# Designing a minibinder for a Fibrobacter specificity protein

The target is a type I restriction modification DNA specificity protein from Fibrobacter.

Target sequence: MRNTTKNLAFANEFDYICSMSKDLSIIVQLGDVADLLVGYPFRSTCIPGGQGVLTCFLKDVDAGGVLNVLALKRVEGVSPSPSHLASEGDIVFRSRGTSFVAAVVPEVREHILVAAPMILIRVKDGVVLPEYLVWWINGAPGESYFKEHAKGTGIPLISKAVLEKMPLKLPSIEDQQKIIDLVNLNKKEQFLMSEIAIRKNLILEREISNYLESL

Starting binder: MSFLDKRIDLYKKLIKALEDPELGAKFIKKYYEKAEKLKGNPDSEEAFELFNEVLKDILAEEEEE

Folding the sequences together gives this model.
Amino acid sequence: MRNTTKNLAFANEFDYICSMSKDLSIIVQLGDVADLLVGYPFRSTCIPGGQGVLTCFLKDVDAGGVLNVLALKRVEGVSPSPSHLASEGDIVFRSRGTSFVAAVVPEVREHILVAAPMILIRVKDGVVLPEYLVWWINGAPGESYFKEHAKGTGIPLISKAVLEKMPLKLPSIEDQQKIIDLVNLNKKEQFLMSEIAIRKNLILEREISNYLESL
Amino acid sequence: MSFLDKRIDLYKKLIKALEDPELGAKFIKKYYEKAEKLKGNPDSEEAFELFNEVLKDILAEEEEE
Repeated sequence: MRNTTKNLAFANEFDYICSMSKDLSIIVQLGDVADLLVGYPFRSTCIPGGQGVLTCFLKDVDAGGVLNVLALKRVEGVSPSPSHLASEGDIVFRSRGTSFVAAVVPEVREHILVAAPMILIRVKDGVVLPEYLVWWINGAPGESYFKEHAKGTGIPLISKAVLEKMPLKLPSIEDQQKIIDLVNLNKKEQFLMSEIAIRKNLILEREISNYLESL
Repeated sequence: MSFLDKRIDLYKKLIKALEDPELGAKFIKKYYEKAEKLKGNPDSEEAFELFNEVLKDILAEEEEE
């Protein structure tokens, strides 16, 4: 039992991918491959309503970069433009707070209003996969960039201008997909390893209990 | 075979093995035995080579049975 968890958890997926992406073939700025749009500026307290527009606020993207679409509230009395409305494959960026994370907007049947100060990121077709970009933003490259560029003495903020300048290593679309596939495979491997470890521990506990009962 | 392709292939085989409880337990046991002989924690490349070696050994044993 000793060292099993340590040995199976040794690979840092992010360090591995970052090492691979040190090739100098393609480095761009985020603004070169995506349109960044500041969310809708609410002027007063939002009015929840069953007939309003589904709306994404900072709190609706968690620290792990997940957008909880089922928990979104509807807001009435708004006049949004297309620049505030996200659809499947768009990205919402949590631009203020203790963590700066992005989430890909999943398949939904209606547009989602993005509230300021969040930033809507709309990738340009055929250049970058949304899942690859979110992986880059939420990983060590993004974390390092945001630590260096977040402004303010209170609650930190990443402006649209700062986010536009974020450097991005941009391999081919095929390699972007392979990287995302590898990231997902690694997550599944880690889950399976943890399930085996949990099960082995429960079995041992039962065996010890049975032994003690047989005394 | 590219770097990415080699890693994807390894992970797919590893997942298939781990989804079989008996094979998964065998993998963990062999990995632990080999890792215990190392004088420190392996870096990421050493870890992948160790995974590949263990998986190869287990699959060879499975074919013999």

Every structure and binding outcome here is a prediction, with no laboratory measurement behind it.

## Round 1

True or false: the binder carrying Y32F and E36Q would outperform the starting design.

Result: False, the two are predicted to roughly tie. Both positions lie in binder helix 2, and neither holds a lasting contact with the target before or after, which may be why removing a hydroxyl and a charge matters little. The starting design remains the running best.

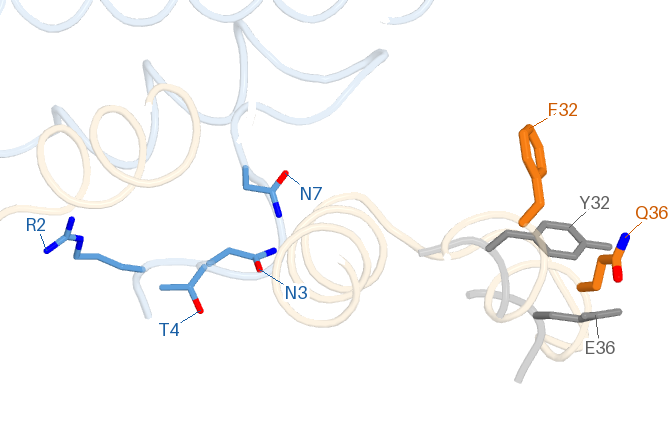
Y32F and E36Q with target R2, N3, T4 and N7, showing old side chains in gray, new ones in orange and target residues in blue. Here and below, any dashes link polar atoms that lie close in one sampled model; some don't hold up in repeat predictions, and the text doesn't count them.

## Round 2

How do L14V and A47Q look for binding?

Result: Very promising: predicted binding improves greatly. In binder helix 1, L14 rests against target E189, which the shorter V14 only grazes. Position 47, in helix 3, has no regular partner as alanine or glutamine. The binder repositions, bringing its F51 against target E189. The new fit may explain the gain, but this round cannot credit either substitution alone. Both carry forward.

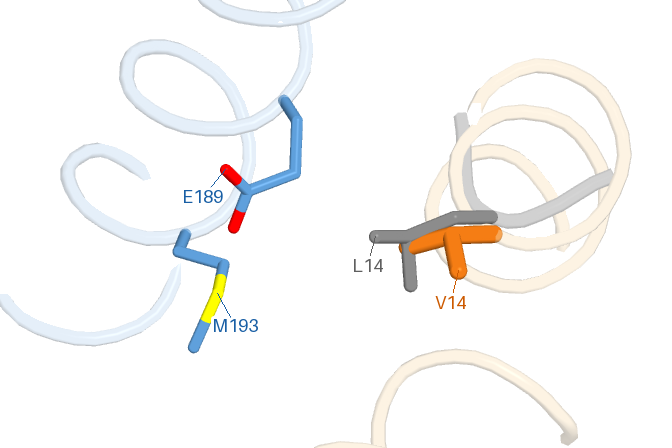
L14V beside target E189 and M193.

## Round 3

Could you say whether I8E is likely to hurt the interaction?

Result: Yes, it is predicted to hurt badly. I8, in binder helix 1, nestles among target K178, L182 and L185, whereas the E8 variant cannot be placed reliably on the target. Burying a charge against these leucines is probably costly. The running best keeps I8.

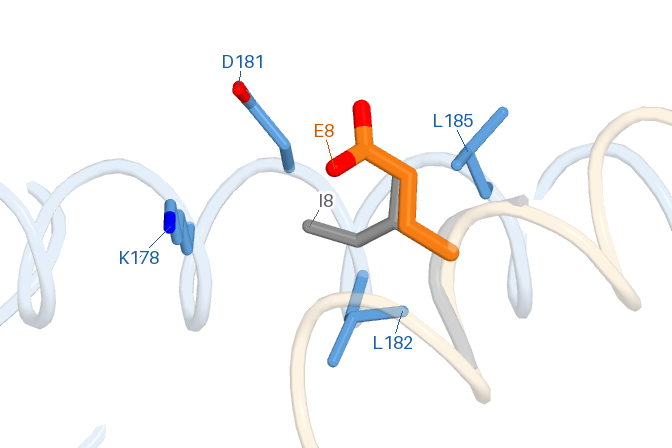
I8E with target K178, D181, L182 and L185.

## Round 4

True or false: Y31W with K39D would outperform the running best.

Result: False, it is predicted to underperform by a wide margin. Y31, in binder helix 2, leans on target M193, while binder loop residue K39 has no consistent partner. The variant has no dependable binding arrangement, so contacts cannot show whether the larger ring or the reversed charge is responsible. Both are dropped.

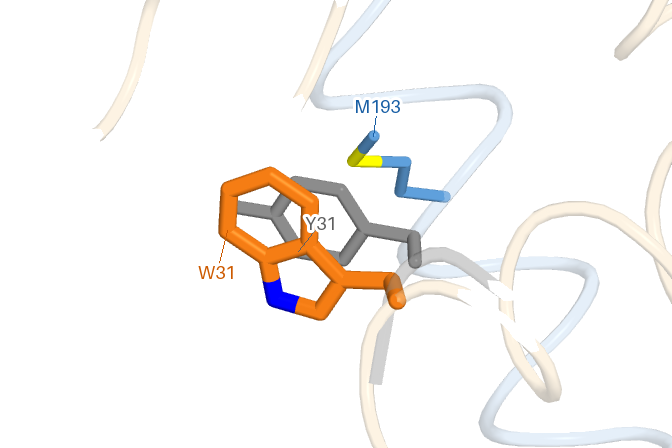
Y31W beside target M193.

## Round 5

How do Y11K and A17V look for binding?

Result: Promising: modelled binding improves. In binder helix 1, K11 preserves the tyrosine's contacts with target L182, L185, N186 and E189, including the hydrogen bond to N186, and adds a salt bridge to E189. Lysine plausibly suits this site because its hydrocarbon stem can lie along leucines while its charged tip meets the acid.

Binder position 17 stays out of the interface, and the binder resettles with V14 more firmly against target E189. The salt bridge is an attractive explanation, though Y11K is not tested alone. Both substitutions join the running best.

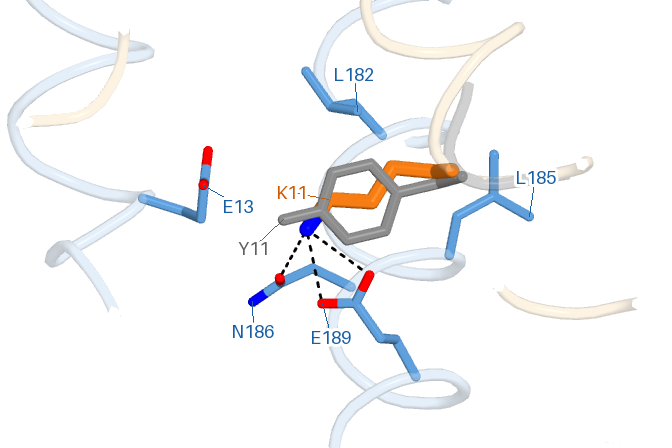
Y11K with target E13, L182, L185, N186 and E189.

## Round 6

Are D5Y and P42L likely to hurt the interaction?

Result: Yes, they are expected to weaken it. D5, in binder helix 1, forms a salt bridge with target K178, and the uncharged Y5 offers no lasting contact in its place. Binder loop position 42 does not engage the target in either form. The lost charge pair is the likelier cause, although removing proline could also alter the loop. Neither is kept.

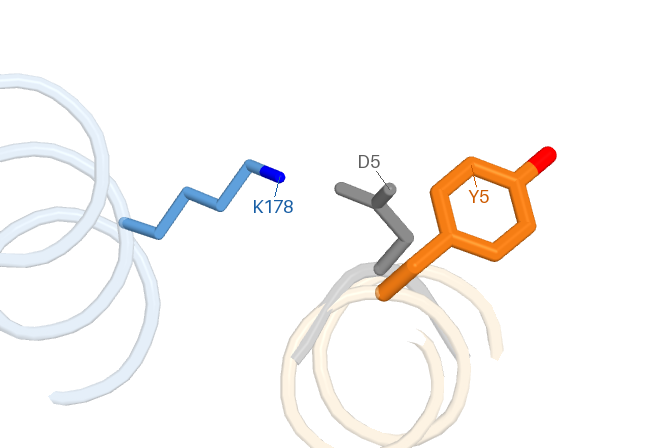
D5Y beside target K178.

## Round 7

True or false: R7W with I15L would outperform the running best.

Result: False, it is predicted to underperform. Both sit in binder helix 1. W7 retains the arginine's contact with target L182 and adds packing and a hydrogen bond with target Y16. L15 still meets target L185, K188 and E189 but loses L192. Binder E19 also loses target L192, and binder K11 stops packing against target N186. These losses may outweigh the gain at Y16. The running best stands.

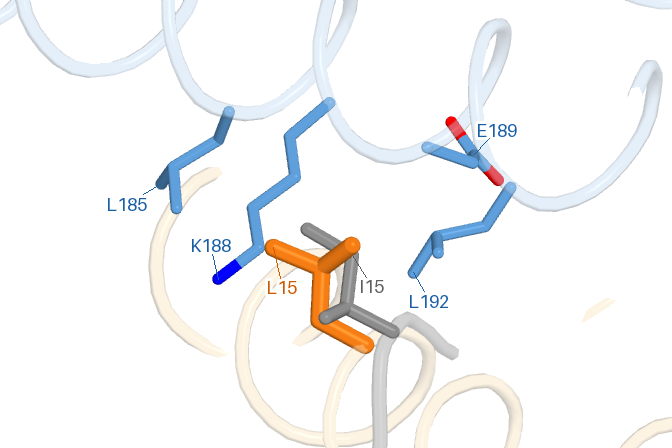
I15L with target L185, K188, E189 and L192.

## Round 8

How do F3A and K12R look for binding?

Result: Unremarkable, with predicted binding about unchanged. In binder helix 1, F3 has no persistent contact in the running best, and A3 only brushes target M20. R12 lies against target L185 as K12 does, a conservative exchange of long, positive side chains. Binder D5 gains packing with target K178 while binder K11 loses packing with target N186, perhaps an even trade. Neither substitution is adopted.

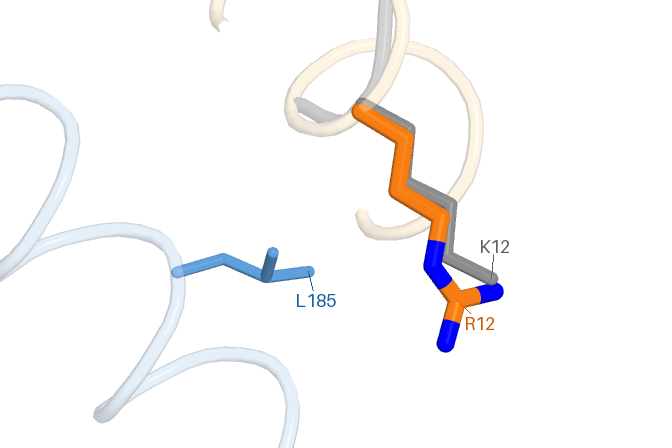
K12R beside target L185.

## Round 9

Could you tell whether Q47A is likely to hurt the interaction?

Result: Yes, computed binding weakens. This reversal in binder helix 3 isolates position 47 and suggests that glutamine contributes to the gain in round 2. Neither residue touches the target consistently here, so the contacts do not explain the preference. Q47 stays.

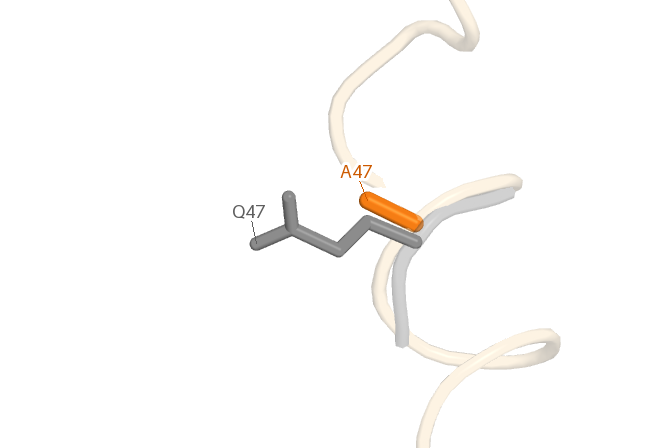
Q47A, with the old binder overlaid on the new pose and no target residue near enough to draw.

## Round 10

True or false: I15G with Y31M would outperform the running best.

Result: False, it is expected to bind less well. Binder I15 fits against target L185, K188, E189 and L192, whereas G15 merely skims L192. Glycine removes the side chain and tends to destabilize helices, either of which could hurt. Binder position 31 now lacks a regular partner as tyrosine or methionine, so I15G is the stronger suspect. Both are discarded.

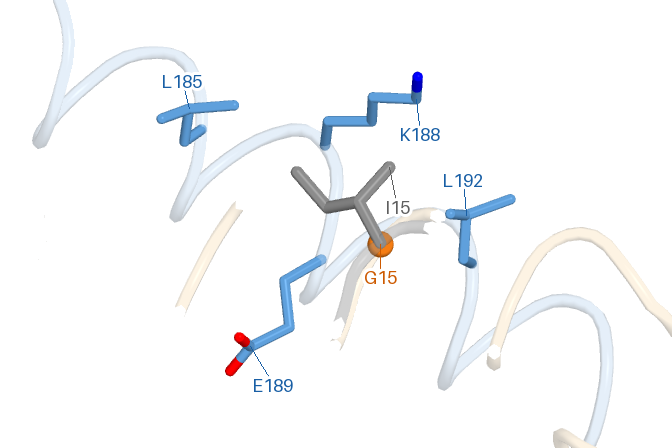
I15G with target L185, K188, E189 and L192.

## Round 11

How do Y32V and P42W look for binding?

Result: Poor; predicted binding deteriorates. Neither position 32 in binder helix 2 nor position 42 in the loop maintains a target contact before or after. The contacts leave the loss unexplained, though the binder's own shape may be affected. The running best is unchanged.

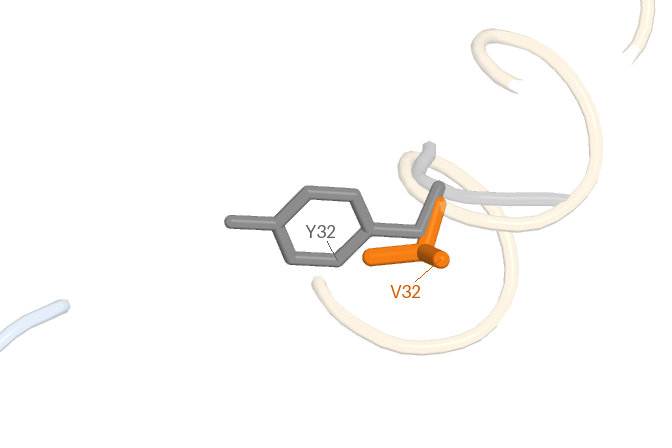
Y32V, with the old binder superimposed on the new pose and no target residue within drawing range.

## Round 12

Is S44P likely to hurt the interaction?

Result: No, it is predicted to help. S44, in binder helix 3, has no stable hold on the target, but P44 settles against target A11 and Y16. Proline's nonpolar ring can pack well with aromatic side chains, and its rigid backbone is often tolerated at the start of a helix. Either property may contribute. S44P enters the running best.

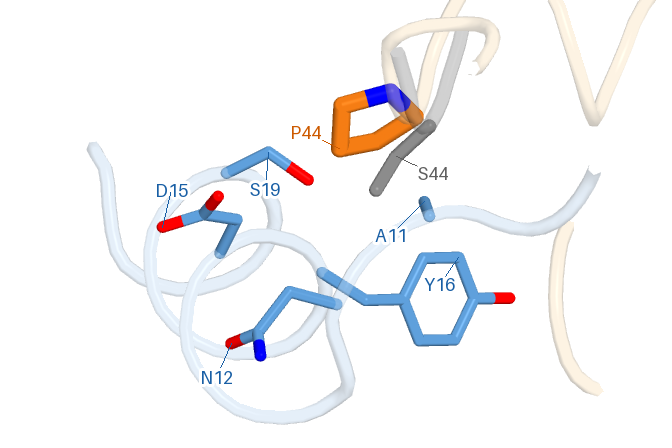
S44P with target A11, N12, D15, Y16 and S19.

## Round 13

True or false: the I8L variant would outperform the running best.

Result: False, it is modelled to underperform. Binder L8 keeps target K178 and L182 but exchanges L185 for D181. The binder moves: its F51 gains target E189, its F3 leaves target M20, and its Y31 loses both packing and a backbone hydrogen bond with target A9. Since leucine is similarly hydrophobic, shape appears to matter here too. I8 is retained.

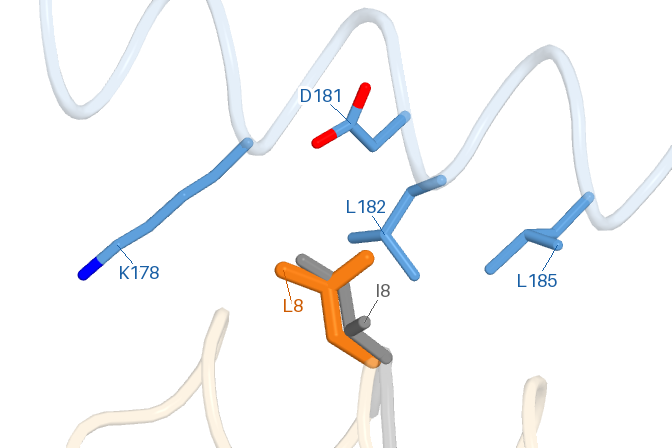
I8L with target K178, D181, L182 and L185.

## Round 14

How does A25E look for binding?

Result: Unremarkable, with computed binding much the same. A25, in binder helix 2, lightly touches target I196, and E25 adds only a glancing contact with target K200. No salt bridge appears, suggesting that the opposite charges are too loosely paired to help. The running best keeps A25.

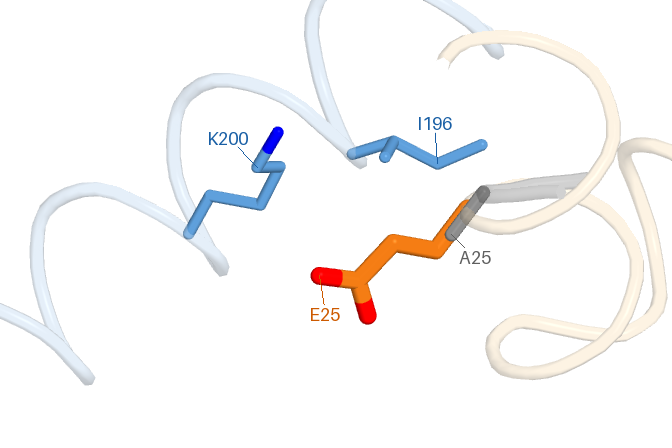
A25E beside target I196 and K200.

## Round 15

Could you say whether D5T and I8V are likely to hurt the interaction?

Result: Yes, predicted binding declines. In binder helix 1, T5 replaces the salt bridge to target K178 with a hydrogen bond. The smaller V8 keeps target L182 but loses K178 and L185. Binder N41 also loses its hydrogen bond to the backbone of target L8. Weaker charge pairing and thinner packing could both contribute, and neither substitution is kept.

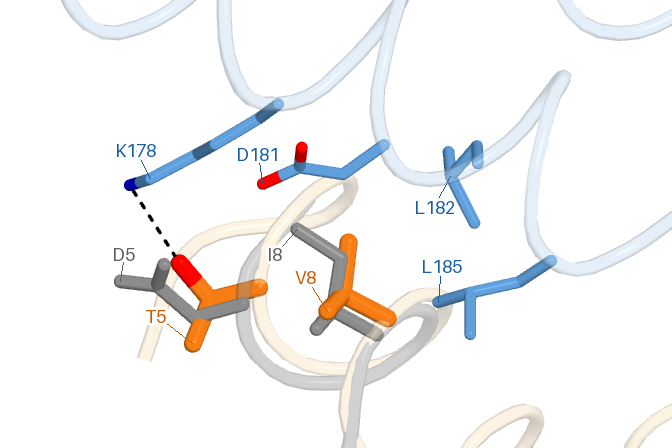
I8V and D5T with target K178, D181, L182 and L185.

## The overall best design

The round 12 design is the overall best. It carries Y11K, L14V, A17V, S44P and A47Q, and is predicted to bind far better than the start, with a confidently modelled interface.

Final binder: MSFLDKRIDLKKKVIKVLEDPELGAKFIKKYYEKAEKLKGNPDPEEQFELFNEVLKDILAEEEEE

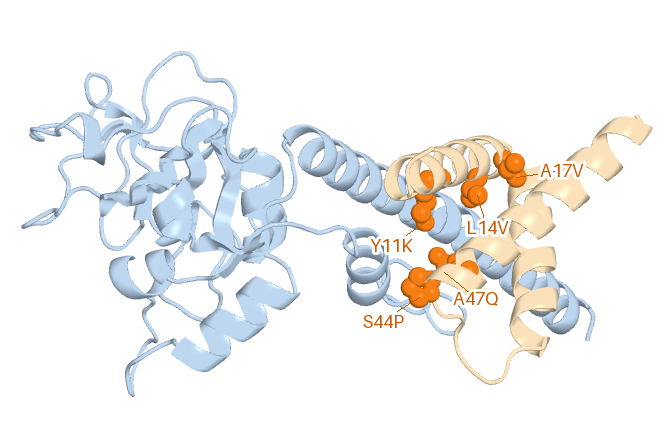
The final complex, with the target pale blue, the binder pale orange and side chains that differ from the start as orange spheres.

## What this target wants

The predictions favor a binder whose helix 1 lays hydrophobic L4, I8, V14, I15 and L18 along the target's helical surface from D175 to M193. Isoleucine beats every alternative tried at binder positions 8 and 15, although position 15 changes only in paired substitutions. Complementary charges accompany this strip: binder D5, K11 and E19 pair with target K178, E189 and K188, respectively.

They also favor proline at binder position 44, against target A11 and Y16, and glutamine at 47, which in the final complex touches target F10 and hydrogen bonds to the A11 backbone. Binder aromatics Y31, Y32 and F51 gather against target F10, while binder Y31 and N41 hydrogen bond to that loop's backbone.

Binder positions 3, 12, 25 and 36 tolerate the substitutions tried. The predictions argue against an acid or altered branching at binder position 8 and, less certainly because the substitutions come paired, against losing the acid at 5, placing glycine at 15 or placing tryptophan at 31.